The site on this target is a pair of neighbouring helices that offer a binder a mixed surface. One end is polar and partly charged, the middle is a narrow strip of nonpolar side chains broken by small residues, and the far flank is polar again, with both an acid and a base. A binder has to cover the greasy strip without leaving the polar groups around it unsatisfied. The target was a bacterial signal transduction histidine kinase dimerisation/phosphoacceptor domain-containing protein, and the binder was a nanobody, numbered here sequentially along its chain.

Target sequence: MDINIVRHCLHELNNYITGILGYSQLLAKKEMPEDIKTMVEKINLAANKAADAAKKILAEIHNNNERG

Starting binder sequence: QVQLQESGGGLVQPGGSLRLSCAASGRTFSDALASWFRQAPGKEREFVATAGSSGSYTFYADSVQGRFTVSRDNAKNTVYLQMNSLKPEDTAVYYCAIMAQTETGTYRVYWGQGTQVTVSS

A model of the two together, with the target as the first chain:
């Protein structure tokens, strides 16, 4: 496994997560029906969990590479 | 507490160049993703470019690939967007965006106020 390729893909994933998180924040400031507002909040939460997961994978890749 | 201030926008002729800056204050962002977005009148805000925390990762929208270069100076807590070969279609308000964790550990995007870029003959 080429760890540099995996690291690059994780950075690319984080770029998309930035967009999802950023757009959901902008949407949350708009007036909307309560059911739509709940869906936007769930999107924001999912983006947060995705960002945390990517950070953990990057940290794990760094640790395994040093052990290697 | 994070404040972002864009600068460097203005009026430029087609084919010209501009360099945008985004100065962050309130904390360092050397470990954060920094991105540029833009919004043309009547359109949705769209992604332009990203600079990764180390400065080794960059990513560009297809419409600006090869013409725009994102970079960062972590010592100055500043992100740059060099825009070359500008076209009328690049006319927009350009926003700096930084994705970072809050003190409670959740992730948030911090947005700047925007700087106007107008490409017109």
């Amino acid at each position: 496994m080429d760890i540099n390729i995996v690291r690059h893909c994780l950075h690319e994933l984080n770029n998309y997560i930035t967009g999802i998180l950023g757009y959901s924040q902008l949407l949350a400031k708009k007036e909307m029906p309560e059911d739509i507002k709940t869906m936007v909040e769930k999107i924001n939460l999912a983006a947060n969990k995705a960002a945390d997961a990517a950070k953990k994978i990057l940290a794990e890749i760094h640790n395994n590479n040093e052990r290697g | 507490q994070v404040q972002l201030q864009e600068s460097g926008g203005g009026l430029v002729q087609p084919g010209g160049s501009l360099r945008l800056s985004c100065a962050a204050s309130g904390r360092t962002f050397s470990d954060a993703l920094a991105s540029w977005f833009r919004q043309a009148p009547g359109k949705e805000r769209e992604f332009v470019a990203t600079a990764g925390s180390s400065g080794s990762y960059t990513f560009y929208a297809d419409s600006v690939q090869g013409r725009f270069t994102v970079s960062r100076d972590n010592a100055k807590n500043t992100v740059y967007l060099q825009m070359n070969s500008l076209k009328p279609e690049d006319t927009a308000v350009y926003y700096c965006a930084i994705m970072a964790q809050t003190e409670t550990g959740t992730y948030r995007v911090y947005w700047g106020q925007g700087t106007q870029v107008t490409v017109s003959s």

Structures and outcomes alike were computed, not measured: the effect of each substitution was inferred from how a structure prediction model judged the interface.

In the starting model, the binder's Tyr57 and Phe59 (CDR2) lay over the polar end, against target residues His8, His11, Glu12, Asn15 and Tyr16. Leu33 (CDR1) rested on Asn14, and Thr50 (CDR2) hydrogen-bonded to Asn15. From CDR3, Met99 and Val109 covered the strip of Ile17, Thr18, Leu21 and Gly22, while Tyr107 and Gln101 reached the second helix at Asn48, Ala51, Asp52 and Lys55. Framework residues Arg45 and Trp111 met the target near Tyr23 and Leu26. This design was the first parent.

The first step placed leucine at Tyr107 in CDR3, where the tyrosine packed against target Ala51 and Asp52 and its backbone hydrogen-bonded to Asn48. Relative to the parent, the substitution was predicted to make a much poorer binder of the target. The new side chain could not be placed reliably. Leucine is nonpolar but has neither the ring nor the hydroxyl of tyrosine, which may be why it suited this mixed surface badly.

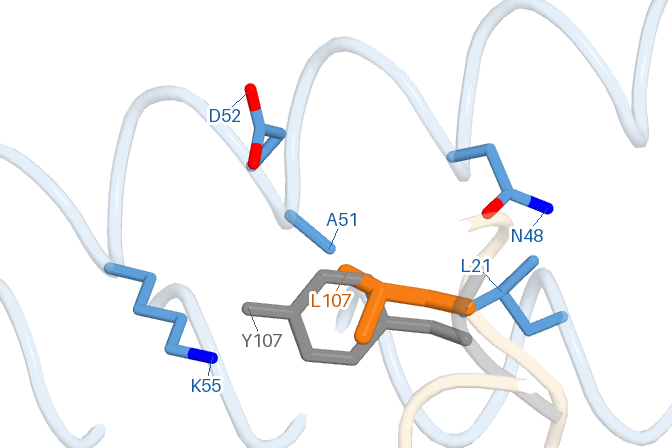
Leucine in place of the binder's Tyr107 (old side chain gray, new one orange), with target residues Asn48, Ala51, Asp52 and Lys55 in blue. The close-ups each come from a single predicted structure, whose polar contacts are dashed; the discussion ignores those that don't recur across predictions.

The next step put histidine in place of Tyr57 in CDR2, which packed on target His8, His11 and Glu12. The result was likely a poorer binder than the parent, by prediction. No dependable position emerged for the histidine. Its smaller ring probably covered less of the polar end than tyrosine had.

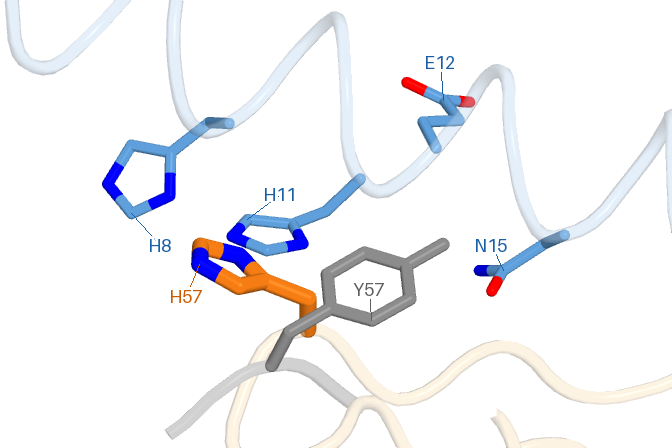
Histidine in place of the binder's Tyr57, near target residues His8, His11, Glu12 and Asn15.

Two CDR3 substitutions then came together: phenylalanine in place of Met99, which packed on target Ile17, Thr18 and Leu21, and proline in place of Arg108, which only grazed Leu21 and Gln25. The pair was predicted to make the nanobody bind the target much worse. Neither new side chain was modelled with confidence, and the two effects cannot be separated. Proline's rigidity in a loop is one possible cause.

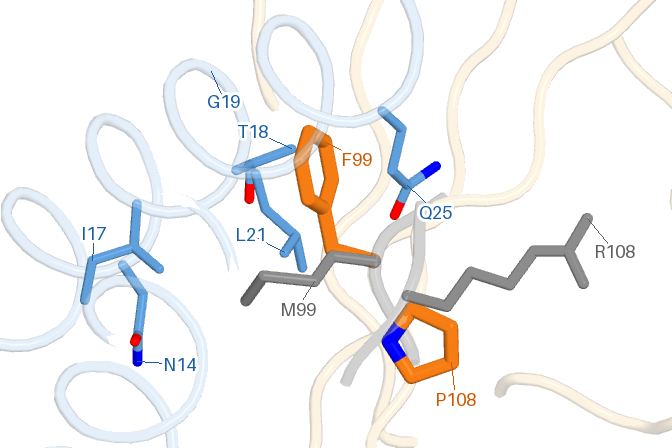
Phenylalanine in place of Met99 and proline in place of Arg108, laid onto the earlier design's pose, near target residues Ile17, Thr18, Leu21 and Gln25.

Alanine in place of Leu33 in CDR1 followed; the leucine had packed on target Asn14. Probably, by the model's estimate, this left the binder holding the target about as tightly as the parent did. The alanine made no lasting contact with the target, which suggests that the leucine's nonpolar bulk had contributed little beside a polar asparagine. The parent was kept.

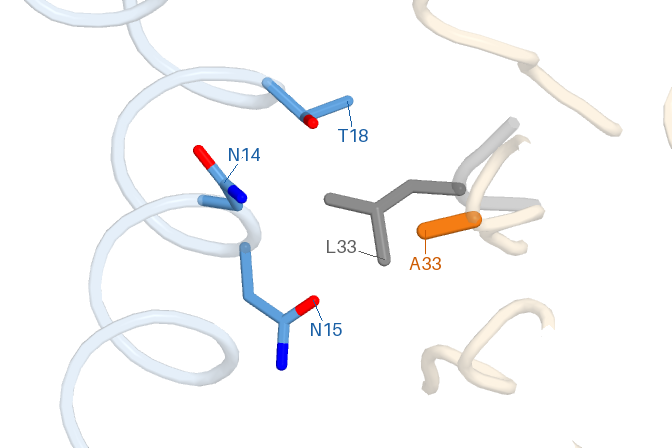
Alanine in place of the binder's Leu33, near target residues Asn14, Asn15 and Thr18.

At Val109 in CDR3, the substitution was threonine. The valine packed on target Thr18, Leu21 and Gly22, and its backbone hydrogen-bonded to Gln25. Relative to the parent, the variant was predicted to be a much poorer binder. The threonine's placement was uncertain. The two side chains are nearly the same size, so the added polarity on a nonpolar strip is the likelier problem.

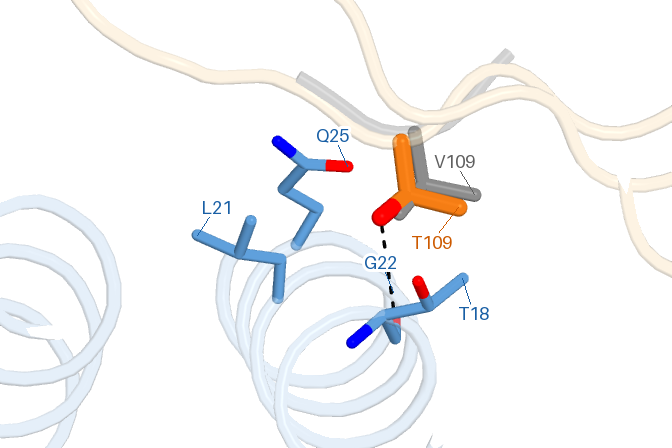
Threonine in place of the binder's Val109, near target residues Thr18, Leu21, Gly22 and Gln25.

Arg108 was next exchanged on its own, for isoleucine; the arginine made only slight contact with target Leu21 and Gln25. The variant was likely a poorer binder than the parent, according to the prediction. The isoleucine had no trustworthy position. Contacts this slight do not explain the loss, though the substitution did remove a positive charge.

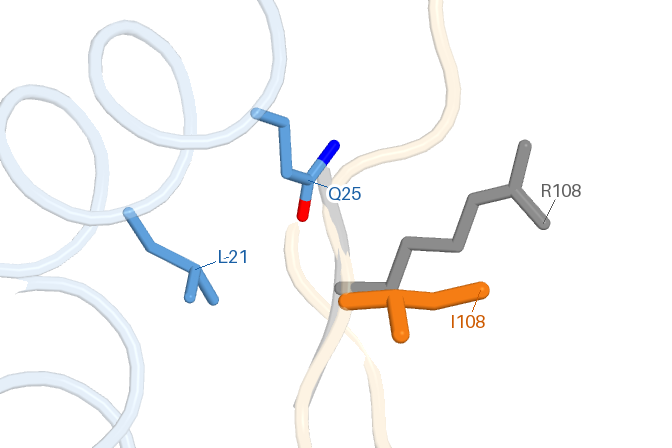
Isoleucine in place of the binder's Arg108, near target residues Leu21 and Gln25.

A paired step changed neighbours in CDR3: isoleucine in place of Thr106, which just reached target Asn48, and arginine in place of Tyr107, with its packing on Ala51 and Asp52 and its backbone hydrogen bond to Asn48. Together they were expected to make the nanobody bind the target worse. Both new side chains were poorly defined. Arginine gives up the aromatic ring, but the shared step leaves open which change did the harm.

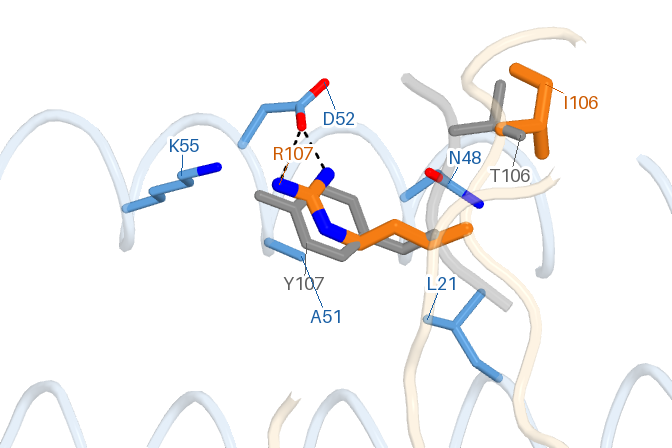
Isoleucine in place of Thr106 and arginine in place of Tyr107, near target residues Asn48, Ala51, Asp52 and Lys55.

Thr106 was then changed alone, to asparagine, from the same marginal contact with target Asn48. Probably this left the binder holding the target less tightly, as modelled. The asparagine could not be positioned with confidence, and the contacts give no clear reason for the loss.

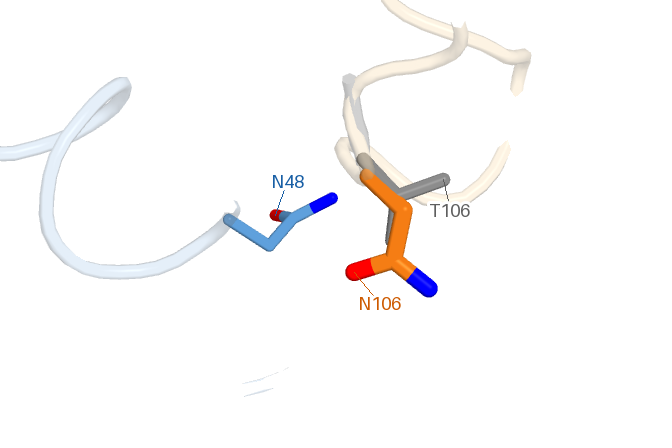
Asparagine in place of the binder's Thr106, near target residue Asn48.

Glutamine in place of Arg108 returned to the residue that skimmed target Leu21 and Gln25. Relative to the parent, this substitution was predicted to make a poorer binder of the target. Again the new side chain lacked a reliable position. Glutamine is polar where isoleucine is not, yet both lack arginine's positive charge, so that charge may matter here.

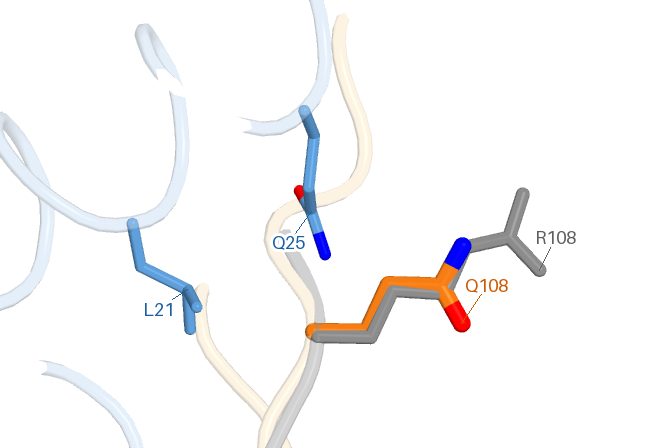
Glutamine in place of the binder's Arg108, near target residues Leu21 and Gln25.

The following step combined tyrosine in place of Met99 with asparagine in place of Val109. The methionine packed on target Ile17, Thr18 and Leu21; the valine packed on Thr18, Leu21 and Gly22, with a backbone hydrogen bond to Gln25. The double variant was likely a much poorer binder than the parent, by prediction. Neither replacement was placed convincingly. Both brought polar groups to the nonpolar strip, a plausible cause, but their shares cannot be divided.

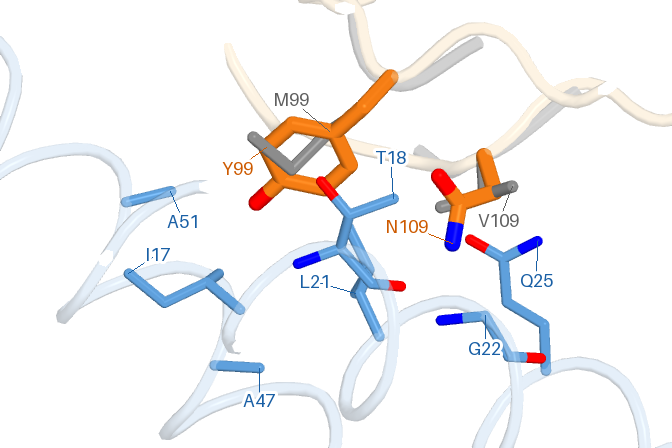
Tyrosine in place of Met99 and asparagine in place of Val109, laid onto the earlier design's pose, near target residues Ile17, Thr18, Leu21, Gly22 and Gln25.

Tryptophan in place of Tyr107 was tried against the same surroundings: packing on target Ala51 and Asp52, and a backbone hydrogen bond to Asn48. The substitution was predicted to make the nanobody bind the target better, and the variant became the parent. The backbone bond to Asn48 remained, while the tryptophan packed on Ala51 and Lys55 and hydrogen-bonded to Asp52. Its larger aromatic surface, still able to hydrogen-bond, probably suited this flank.

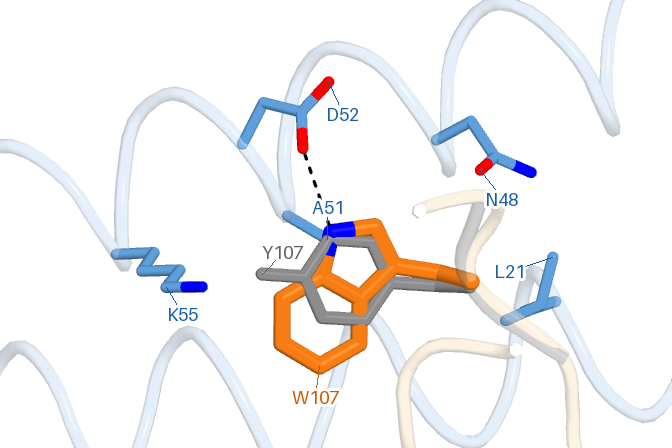
Tryptophan in place of the binder's Tyr107, near target residues Asn48, Ala51, Asp52 and Lys55.

From this new parent, isoleucine replaced Ser35 in CDR1, which brushed target Asn15 and Thr18, and methionine replaced Phe59 in CDR2, which packed on Glu12. Probably the pair left the binder holding the target much less tightly, as computed. Neither new side chain had a settled position. Both are nonpolar additions near polar residues, but the contacts do not show which was responsible.

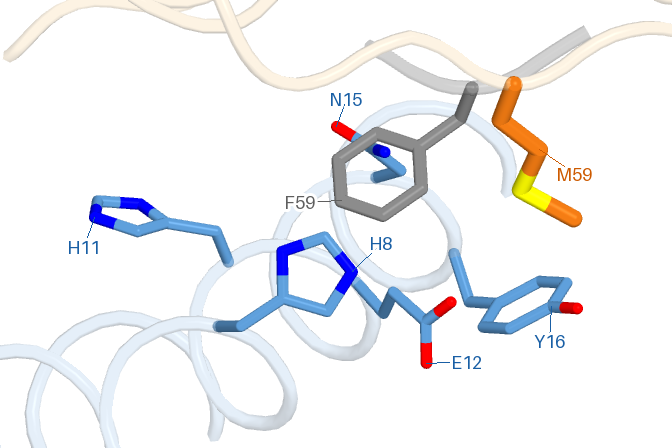
Methionine in place of the binder's Phe59, near target residues His8, His11, Glu12, Asn15 and Tyr16.

Leucine in place of Met99 changed the residue packed on target Ile17, Thr18 and Leu21. Relative to the parent, it was predicted to make a better binder of the target, and it was carried forward. The leucine's clear packing was on Asn14 instead. That shift does not explain the gain; the substitution did at least keep a nonpolar side chain of similar size.

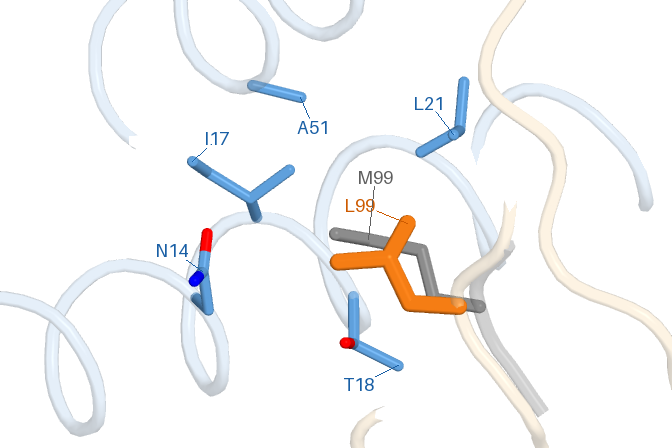
Leucine in place of the binder's Met99, near target residues Asn14, Ile17, Thr18 and Leu21.

Histidine was next set in place of Val109, which still packed on target Thr18, Leu21 and Gly22 and bonded through its backbone to Gln25. The variant was likely a much poorer binder than the parent, by prediction. The histidine had no dependable placement. It is both larger and more polar than valine, a probable mismatch with the nonpolar strip.

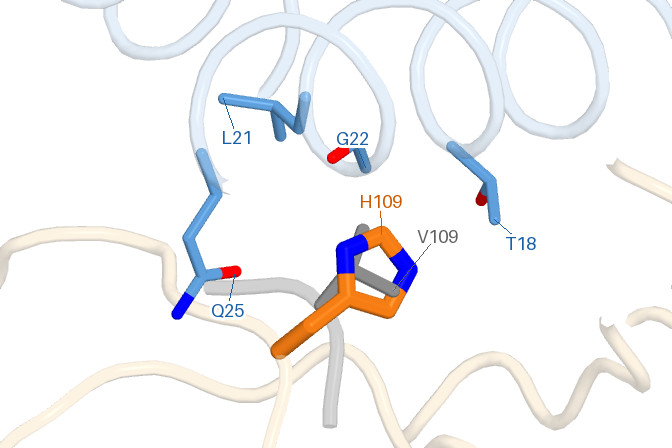
Histidine in place of the binder's Val109, near target residues Thr18, Leu21, Gly22 and Gln25.

Another double step put tyrosine in place of Leu33 and valine in place of Leu99; both leucines packed on target Asn14. The pair was predicted to make the nanobody bind the target worse. Tyr33 packed on Asn14 and hydrogen-bonded to it and to His11, while Val99 packed on Thr18. Phe59 gained packing on Asn15, but Tyr57 lost His8 and Val109 lost Thr18. Those losses may have outweighed the new bonds, though neither substitution can be blamed alone.

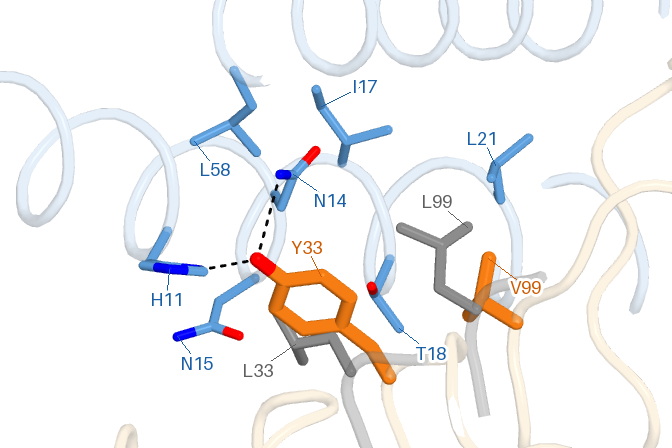
Tyrosine in place of Leu33 and valine in place of Leu99, near target residues His11, Asn14, Asn15, Ile17 and Thr18.

Asparagine in place of Leu33, which packed on target Asn14, was then joined to arginine in place of Phe59, which now made only light contact with Glu12, Asn15 and Tyr16. Probably this left the binder holding the target more tightly, as modelled, and the double variant became the parent. Asn33 hydrogen-bonded to His11, including its backbone; Arg59 formed a salt bridge with Glu12 and a hydrogen bond to Tyr16; and Tyr57 gained a hydrogen bond to Glu12. Polar and charged partners plausibly suited this end, but the credit is shared.

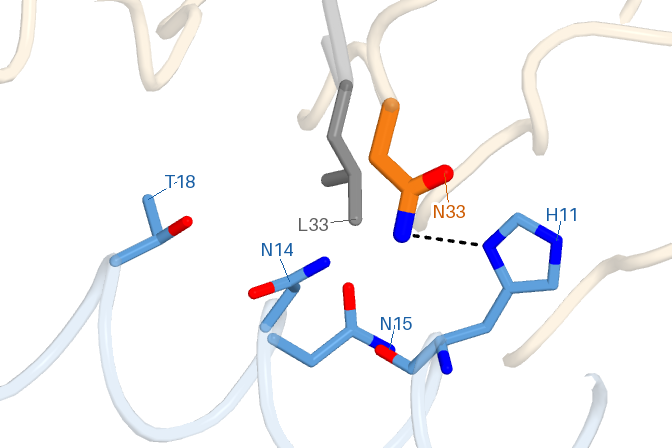
Asparagine in place of the binder's Leu33, near target residues His11, Asn14, Asn15 and Thr18.

Leucine in place of Tyr57 tested a residue that packed on target His8, His11 and Glu12 and hydrogen-bonded to Glu12. Relative to the parent, it was predicted to make a poorer binder. The leucine kept the packing but not the bond to Glu12, and Asn33 lost a hydrogen bond to His11. Leucine has no polar group with which to replace the lost bond, a likely part of the cost.

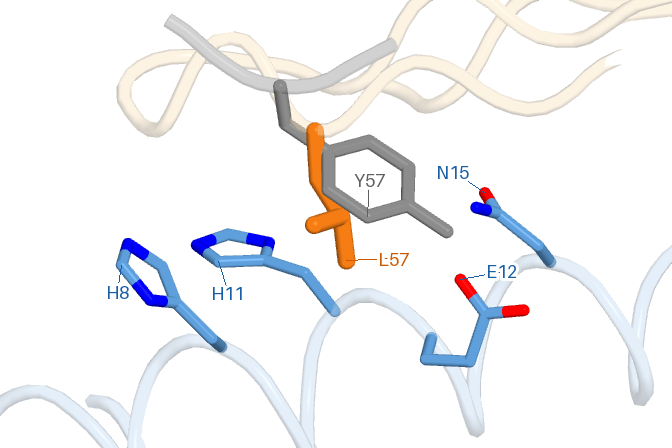
Leucine in place of the binder's Tyr57, near target residues His8, His11, Glu12 and Asn15.

Lysine in place of Thr106 began from the same glancing contact with target Asn48. The variant was likely on par with the parent, by prediction, and the parent was retained. The lysine touched Asn48 as lightly as the threonine had, which fits a side chain that adds little here.

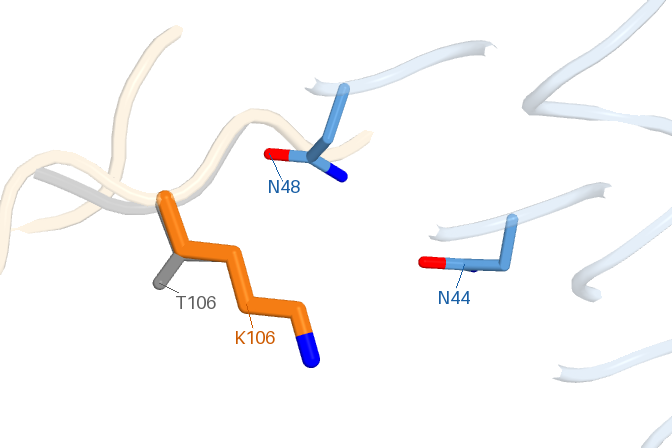
Lysine in place of the binder's Thr106, near target residues Asn44 and Asn48.

Aspartate in place of Tyr57 again altered the residue packed on target His8, His11 and Glu12 and hydrogen-bonded to Glu12. It was predicted to make the nanobody bind the target worse. The aspartate packed on and hydrogen-bonded to His11 only, and Asn33 lost a hydrogen bond to His11. A small, negatively charged side chain probably covered too little and sat poorly near Glu12.

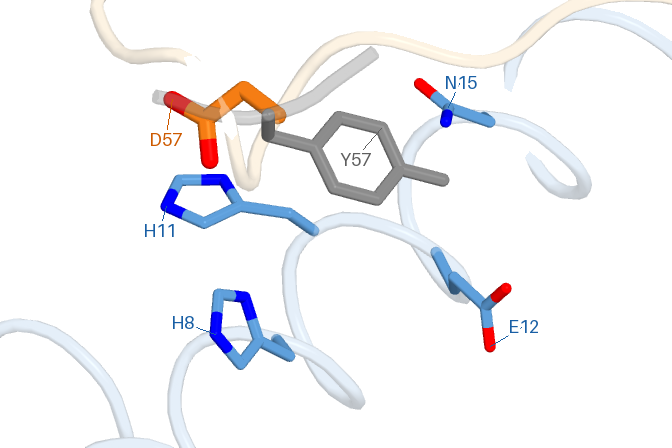
Aspartate in place of the binder's Tyr57, near target residues His8, His11, Glu12 and Asn15.

The best design overall was therefore the parent carrying Asn33, Arg59, Leu99 and Trp107. It was predicted to bind far better than the starting nanobody, with moderate confidence in its modelled interface.

Final binder sequence: QVQLQESGGGLVQPGGSLRLSCAASGRTFSDANASWFRQAPGKEREFVATAGSSGSYTRYADSVQGRFTVSRDNAKNTVYLQMNSLKPEDTAVYYCAILAQTETGTWRVYWGQGTQVTVSS

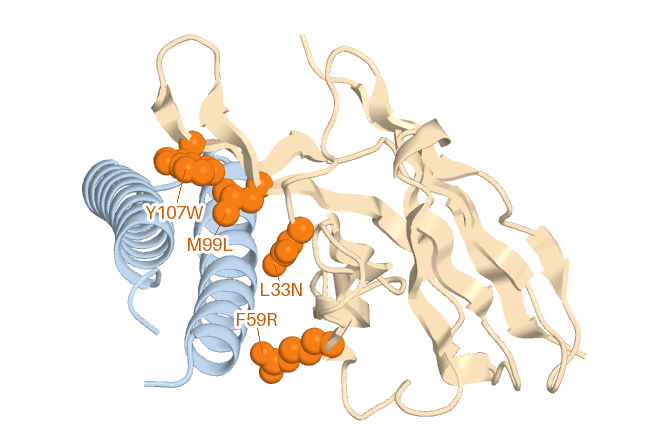
The whole final complex, target pale blue and binder pale orange, with the side chains that differ from the start shown as orange spheres.

Taken together, the predictions favor a binder that matches each part of this surface in kind. Beside target Asn48, Ala51, Asp52 and Lys55, position 107 favors a large aromatic side chain that can also hydrogen-bond: tryptophan over tyrosine, with leucine much worse. Over Thr18, Leu21 and Gly22, position 109 favors small, nonpolar valine; threonine and histidine each cost much, and asparagine failed in company. Position 99 favors leucine over methionine, while its aromatic and valine variants were tested only alongside other changes.

At the polar end, position 57 favors tyrosine, which combines breadth with a hydrogen bond to Glu12; histidine, leucine and aspartate were all predicted to be worse. Asparagine at 33 and arginine at 59 are favored as a pair, for their bonds to His11, Glu12 and Tyr16, though their separate worth is unknown. Arginine at 108 is best kept, even though its contacts do not show why. Position 106 carries little: lysine was tolerated, but asparagine, tried in an earlier parent, was not. The main things to avoid are polar groups over the nonpolar strip, loss of the aromatic ring at 57 or 107, and a negative charge near Glu12.